# Side-chain swaps in a nanobody against a DUF427 protein

The target was a DUF427 domain-containing protein, or possibly one domain of it. Its site combined strands with neighboring loops and helices.

Target sequence: MKAVWKGATLAESEKTAVVENNHYFPPDSINKEYFRGSDKHTICPWKGKASYYHIIVGDQLNADAAWYYPAPKKAAAHIKNYLAFWHGVEVRE

Starting nanobody: QLQLVESGGGLVQAGGSMRLSCAASRNIDDYETGWHRQAPGKQRELVAKIDNIIEYYADSVKGRFTISRDNTKNTVYLQMNSLKVEDTAVYYCAARELGTDDLYWGQGTQVTVSS

Computed backbone of the complex, before any changes:
Amino acid sequence: MKAVWKGATLAESEKTAVVENNHYFPPDSINKEYFRGSDKHTICPWKGKASYYHIIVGDQLNADAAWYYPAPKKAAAHIKNYLAFWHGVEVRE
Amino acid sequence: QLQLVESGGGLVQAGGSMRLSCAASRNIDDYETGWHRQAPGKQRELVAKIDNIIEYYADSVKGRFTISRDNTKNTVYLQMNSLKVEDTAVYYCAARELGTDDLYWGQGTQVTVSS
Repeated sequence: MKAVWKGATLAESEKTAVVENNHYFPPDSINKEYFRGSDKHTICPWKGKASYYHIIVGDQLNADAAWYYPAPKKAAAHIKNYLAFWHGVEVRE
Repeated sequence: QLQLVESGGGLVQAGGSMRLSCAASRNIDDYETGWHRQAPGKQRELVAKIDNIIEYYADSVKGRFTISRDNTKNTVYLQMNSLKVEDTAVYYCAARELGTDDLYWGQGTQVTVSS
């Protein structure tokens, strides 16, 4: 699986977890140079609190385009720190 | 309240190396932690930051500085190699709680690079 935005490969792994139709990428599979911290959070009742990253490719910003669970609830422990993508990030084979 | 205590600063010759440490008073798993610096007459600037997933470096230190942390010791490290006189500053440890964005600062440690 690959996550791509503006021609940049953000993550690549054969070991993604699929949860609610989202591919969650292992934290060691990302290209860290494209990621910046965000202060956005959301709450999932069964996964816990999601944190977000901005994606930056060159001078282009995709705000809050990745999310992850740094401290998931028990039922989501298998995706702790895994990254999922939205906001026009292409996720494909 | 999270408390942060820096150590490891001092005097070093240009081209030399130095390692800074920042001890946190509690577990840092839910924090983005990092280092800022303030040179005389300049604004405080971000040097590097790290969470459980990514590291980020200012362009001026990429390839010379390495941030790391040990969550079992609640400690953040900054390895500084190939030091330049321009790296002379007070270095501050910082932590941002990921859930609240509450920001915590250490007292700072002086790094002086002599030519």

The site included target strand residues Phe35, Arg36, Lys49, Tyr53, Tyr68 and Leu83, with Lys32 in a helix and Pro70 and Asn81 in loops. Numbering runs sequentially along each chain, without an antibody scheme. All structures and outcomes were computed predictions, and none was measured in a lab. Each mutant carried one swap in a nanobody binding loop (CDR) and was compared with the parent sequence, the best design up to that point.

## Gly99→Val

Gly99, in CDR3, only grazed target His41 and Lys49. With valine, the mutant ranked better and became the parent sequence. Val99 lay against target Lys49 and made a backbone hydrogen bond to it, while binder Asp101 gained a hydrogen bond to target His41. Replacing flexible glycine may have steadied the loop.

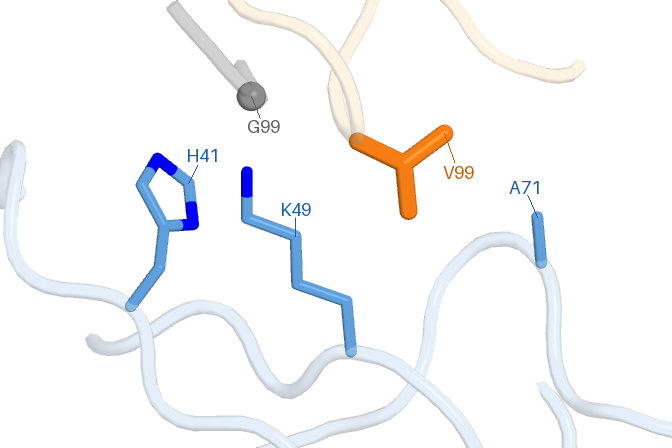
Gly99→Val, with the old residue in gray, the new in orange, and target His41, Lys49 and Ala71 in blue. Here and below, any dashes link polar atoms that lie close in one sampled model; only those that persist from model to model count as bonds in the text.

## Asn52→Arg

Asn52, in CDR2, had marginal contact with target Asn81. Arginine made predicted binding far weaker. No reliable pose emerged, but a long, charged side chain may have been hard to accommodate.

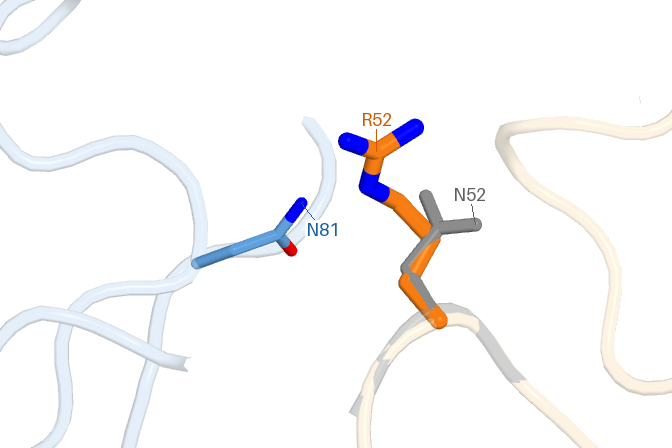
Asn52→Arg beside target Asn81.

## Val99→Pro

Proline replaced the valine that rested on target Lys49 and hydrogen-bonded to it. This mutant was far less likely to bind, by the model, and its placement was uncertain. Proline lacks a backbone NH and restricts backbone angles, either of which could have disturbed the loop.

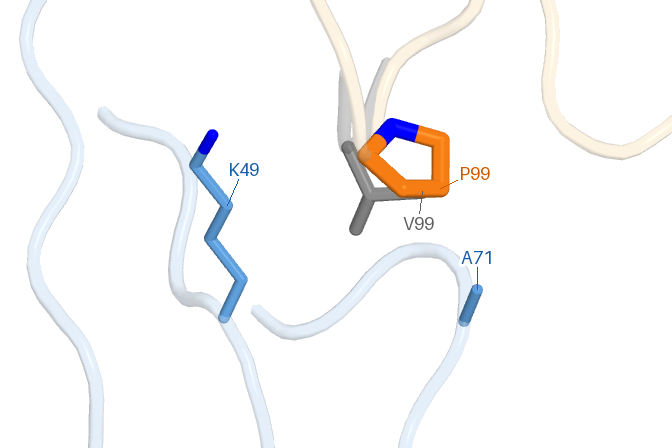
Val99→Pro laid onto the parent's pose, with target Lys49 and Ala71.

## Arg96→Tyr

Arg96, in CDR3, had no consistent contact with the target. Tyrosine was predicted to be harmful. It gave no dependable pose, and the contacts did not explain the loss.

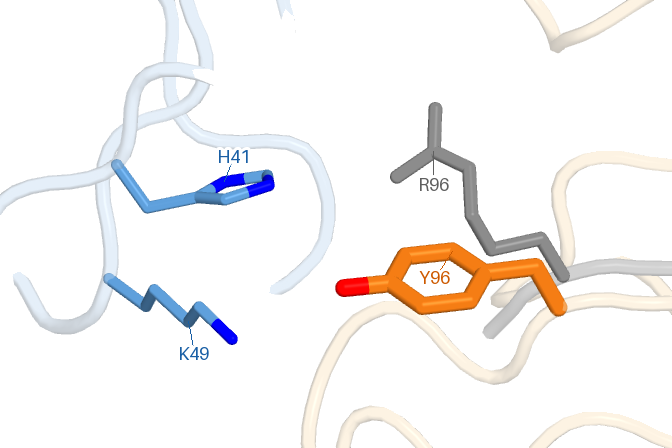
Arg96→Tyr with target His41 and Lys49.

## Ile53→Met

Binder Ile53, in CDR2, nestled against target Tyr53, Tyr68 and Asn81. The methionine mutant ranked far worse and could not be placed with confidence. Both residues are hydrophobic, so isoleucine's compact, branched shape probably mattered.

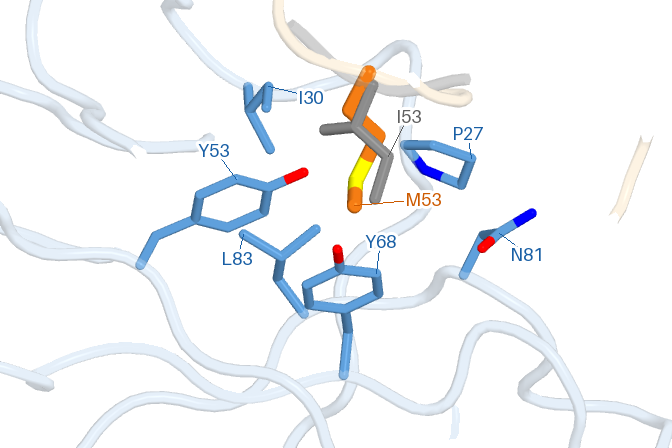
Ile53→Met among target Tyr53, Tyr68, Asn81 and Leu83.

## Ile54→Asn

The neighboring Ile54 lay against target Lys32, Phe35, Arg36 and Tyr53. Predicted binding was far weaker with asparagine. No clear pose formed, plausibly because a polar amide suited the aromatic rings poorly.

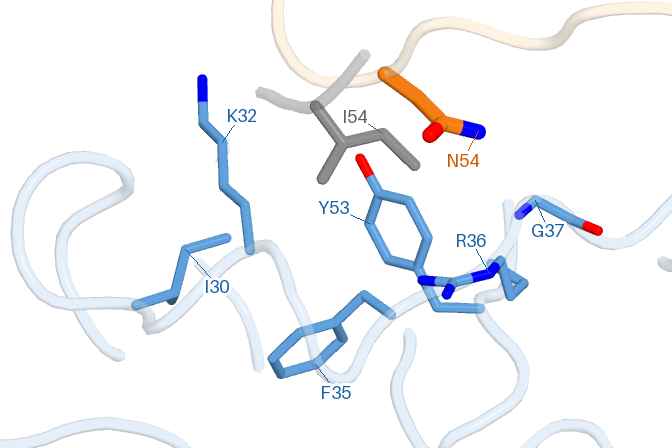
Ile54→Asn among target Lys32, Phe35, Arg36 and Tyr53.

## Tyr56→Trp

Tyr56, in CDR2, leaned on target Arg36. Tryptophan ranked about the same, so the parent sequence was kept. Trp56 made no lasting target contact, suggesting that the tyrosine's packing had contributed little.

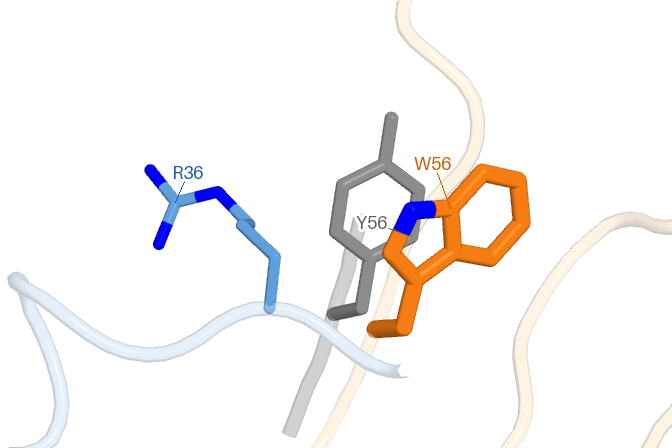
Tyr56→Trp with target Arg36.

## Tyr56→Glu

Glutamate next replaced the same tyrosine beside target Arg36. The swap was predicted to be helpful and was carried forward. Glu56 still touched Arg36 and added a hydrogen bond to the backbone of target Gly37. Binder Asp101 gained a salt bridge to target Lys49, while binder Val99 lost its packing there. A carboxylate likely suited a spot offering both a backbone partner and a nearby positive charge.

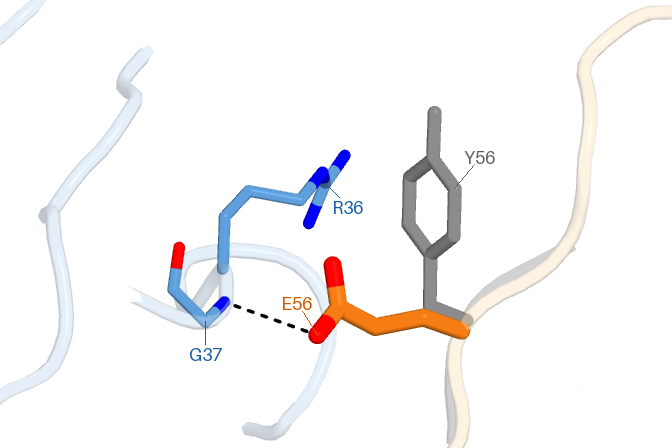
Tyr56→Glu beside target Arg36 and Gly37.

## Asp51→Phe

Asp51, in CDR2, hydrogen-bonded to target Tyr53. By the model, the phenylalanine mutant was far less likely to bind. Its pose was unresolved, but the ring could not have kept that bond and may have crowded the site.

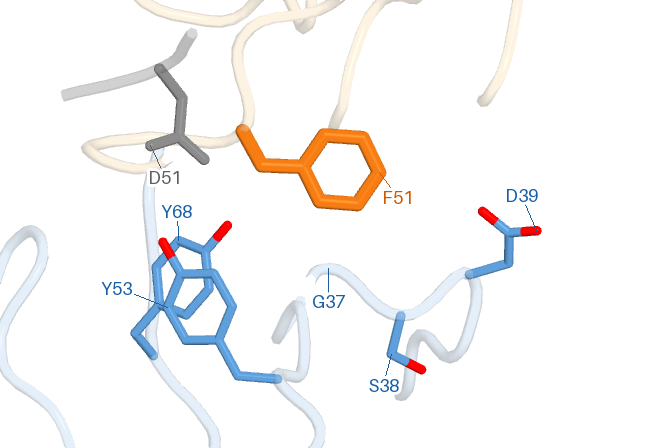
Asp51→Phe with target Asp39, Tyr53 and Tyr68.

## Leu98→Phe

Leu98, in CDR3, rested on target Pro70. Predicted binding was stronger with phenylalanine, which joined the parent sequence. Phe98 kept that contact and added a backbone hydrogen bond to target Lys49, and binder Ile53 regained its starting contact with target Leu83. Aromatic rings often stack well on proline, which may account for the gain.

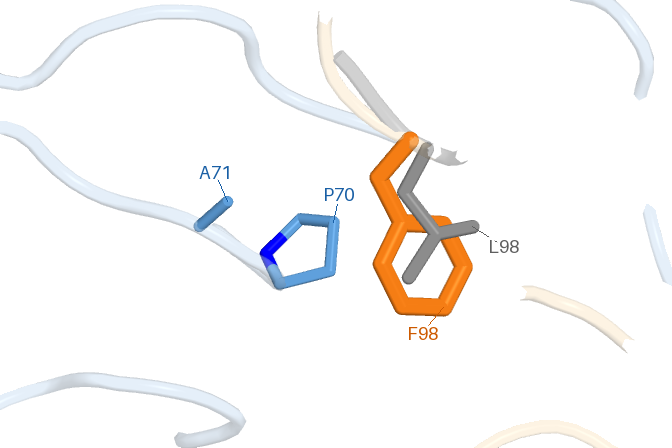
Leu98→Phe beside target Pro70 and Ala71.

## Ile54→Met

Binder Ile54 still touched target Lys32, Phe35, Arg36 and Tyr53. Methionine ranked worse, and of these partners it kept only Phe35 and Tyr53. Three other binder-to-target contacts also went: the Asp51–Tyr53 hydrogen bond, Ile53–Leu83 packing and the Glu55–Lys32 salt bridge. A differently shaped hydrophobe seemed to unsettle its CDR2 neighbors.

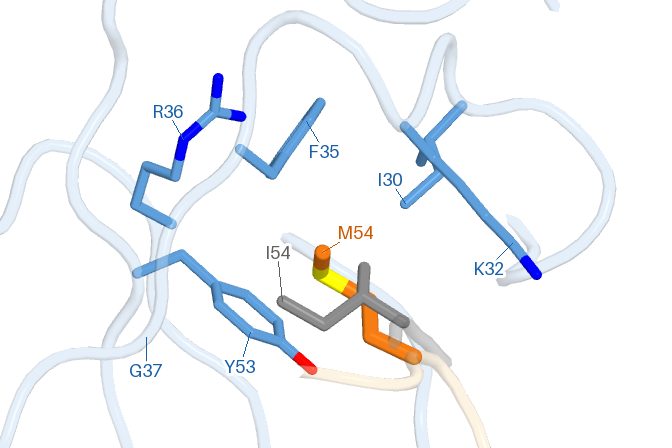
Ile54→Met among target Lys32, Phe35, Arg36 and Tyr53.

## Val99→Gly

Binder Val99 by now only brushed target Lys49 and Ala71. Returning to glycine was predicted to be harmful. Gly99 made a backbone hydrogen bond to target His41, and binder Asp30, Asp51 and Asn52 gained interactions with target Lys49, Tyr53 and Asn81, respectively. However, binder Ile54 lost contact with target Lys32, and binder Asp101 lost its salt bridge to target Lys49. Valine's value probably lay more in shaping the loop than in direct contact.

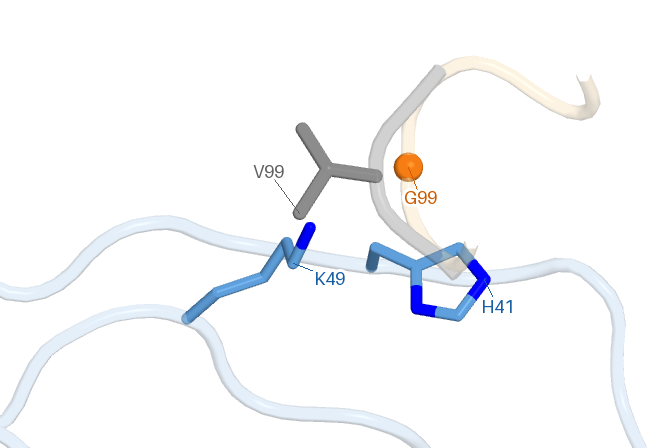
Val99→Gly with target His41 and Lys49, the parent laid onto the mutant's pose.

## Ile53→Glu

Binder Ile53 sat among target Tyr53, Tyr68, Asn81 and Leu83. Glutamate left predicted binding far weaker, with no trustworthy pose. Burying a charge in this largely nonpolar patch was probably costly.

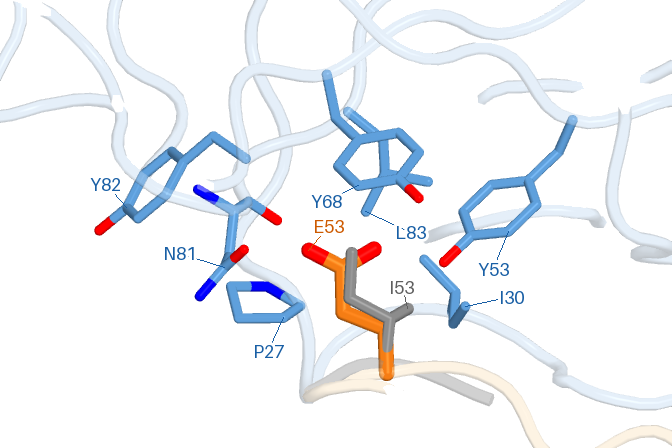
Ile53→Glu laid onto the parent's pose, with target Tyr53, Tyr68, Asn81 and Leu83.

## Asn52→Ile

Isoleucine replaced binder Asn52, which just reached target Asn81. The mutant ranked far worse. Ile52 pressed against Asn81, and binder Asp51 gained packing with target Tyr53 but lost a hydrogen bond to target Tyr68. Binder Ile53 came away from target Tyr68 and Asn81. The new contact apparently came at the expense of more valuable ones.

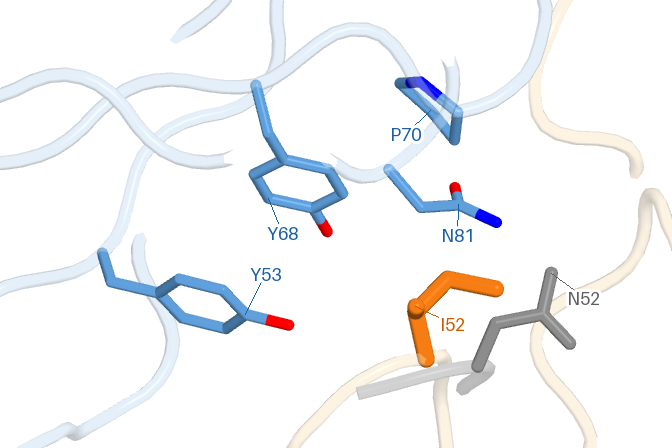
Asn52→Ile with target Tyr53, Tyr68, Pro70 and Asn81.

## Ile54→Ser

Serine took the place of binder Ile54, which spanned target Lys32, Phe35, Arg36 and Tyr53. The swap was predicted to be very harmful, and no convincing pose resulted. Serine was likely too small and polar to cover this surface.

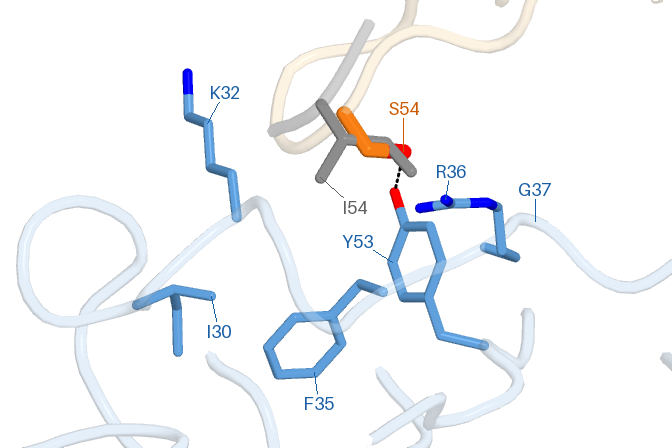
Ile54→Ser among target Lys32, Phe35, Arg36 and Tyr53.

## Asn52→Thr

Binder Asn52, lightly touching target Asn81, was swapped for threonine. The model rated this mutant less likely to bind. Thr52 hydrogen-bonded to Asn81, but binder Ile54 lost contact with target Lys32. Threonine cost less than arginine or isoleucine had, suggesting a preference for small polar residues, with asparagine perhaps best suited to the loop's shape.

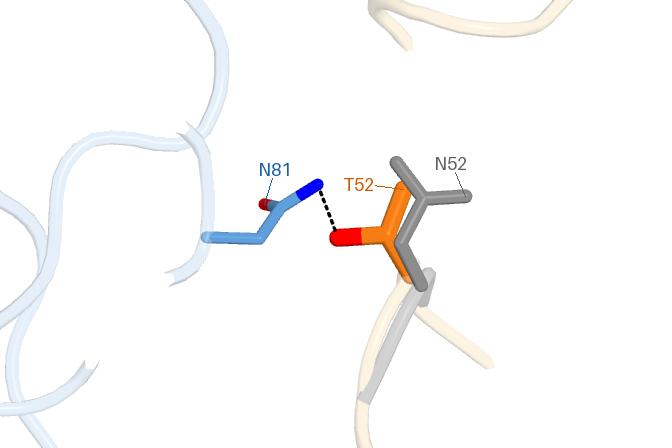
Asn52→Thr beside target Asn81.

## Gly99→Val, Tyr56→Glu and Leu98→Phe together

The best design carried these three swaps. It ranked far better than the start, and its interface was predicted with confidence.

Final nanobody: QLQLVESGGGLVQAGGSMRLSCAASRNIDDYETGWHRQAPGKQRELVAKIDNIIEEYADSVKGRFTISRDNTKNTVYLQMNSLKVEDTAVYYCAAREFVTDDLYWGQGTQVTVSS

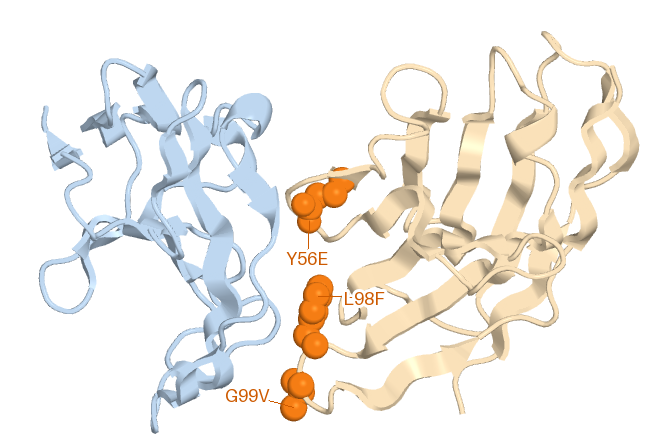
The final complex, with the target in pale blue, the binder in pale orange and the side chains changed from the start as orange spheres.

## What this target wanted from a binder

The predictions favored a hydrophobic core in CDR2, with binder Ile53 against target Tyr53, Tyr68, Asn81 and Leu83, and binder Ile54 against target Lys32, Phe35, Arg36 and Tyr53. Branched isoleucine outranked every alternative tried at both positions. In CDR3, they favored an aromatic ring at 98, on target Pro70, and valine at 99.

Acidic binder residues surrounded the core. Asp51 hydrogen-bonded to target Tyr53 and Tyr68, and Glu56 met target Arg36 and Gly37. Binder Asp30, Glu55 and Asp101 formed salt bridges with target Lys80, Lys32 and Lys49, respectively, though no swap tested those three.

The predictions argued against methionine or polar residues at binder positions 53 and 54, a bulky ring at 51, and glycine or proline at 99. They also favored keeping binder Asn52 and Arg96: having little contact with the target did not make a position free to change.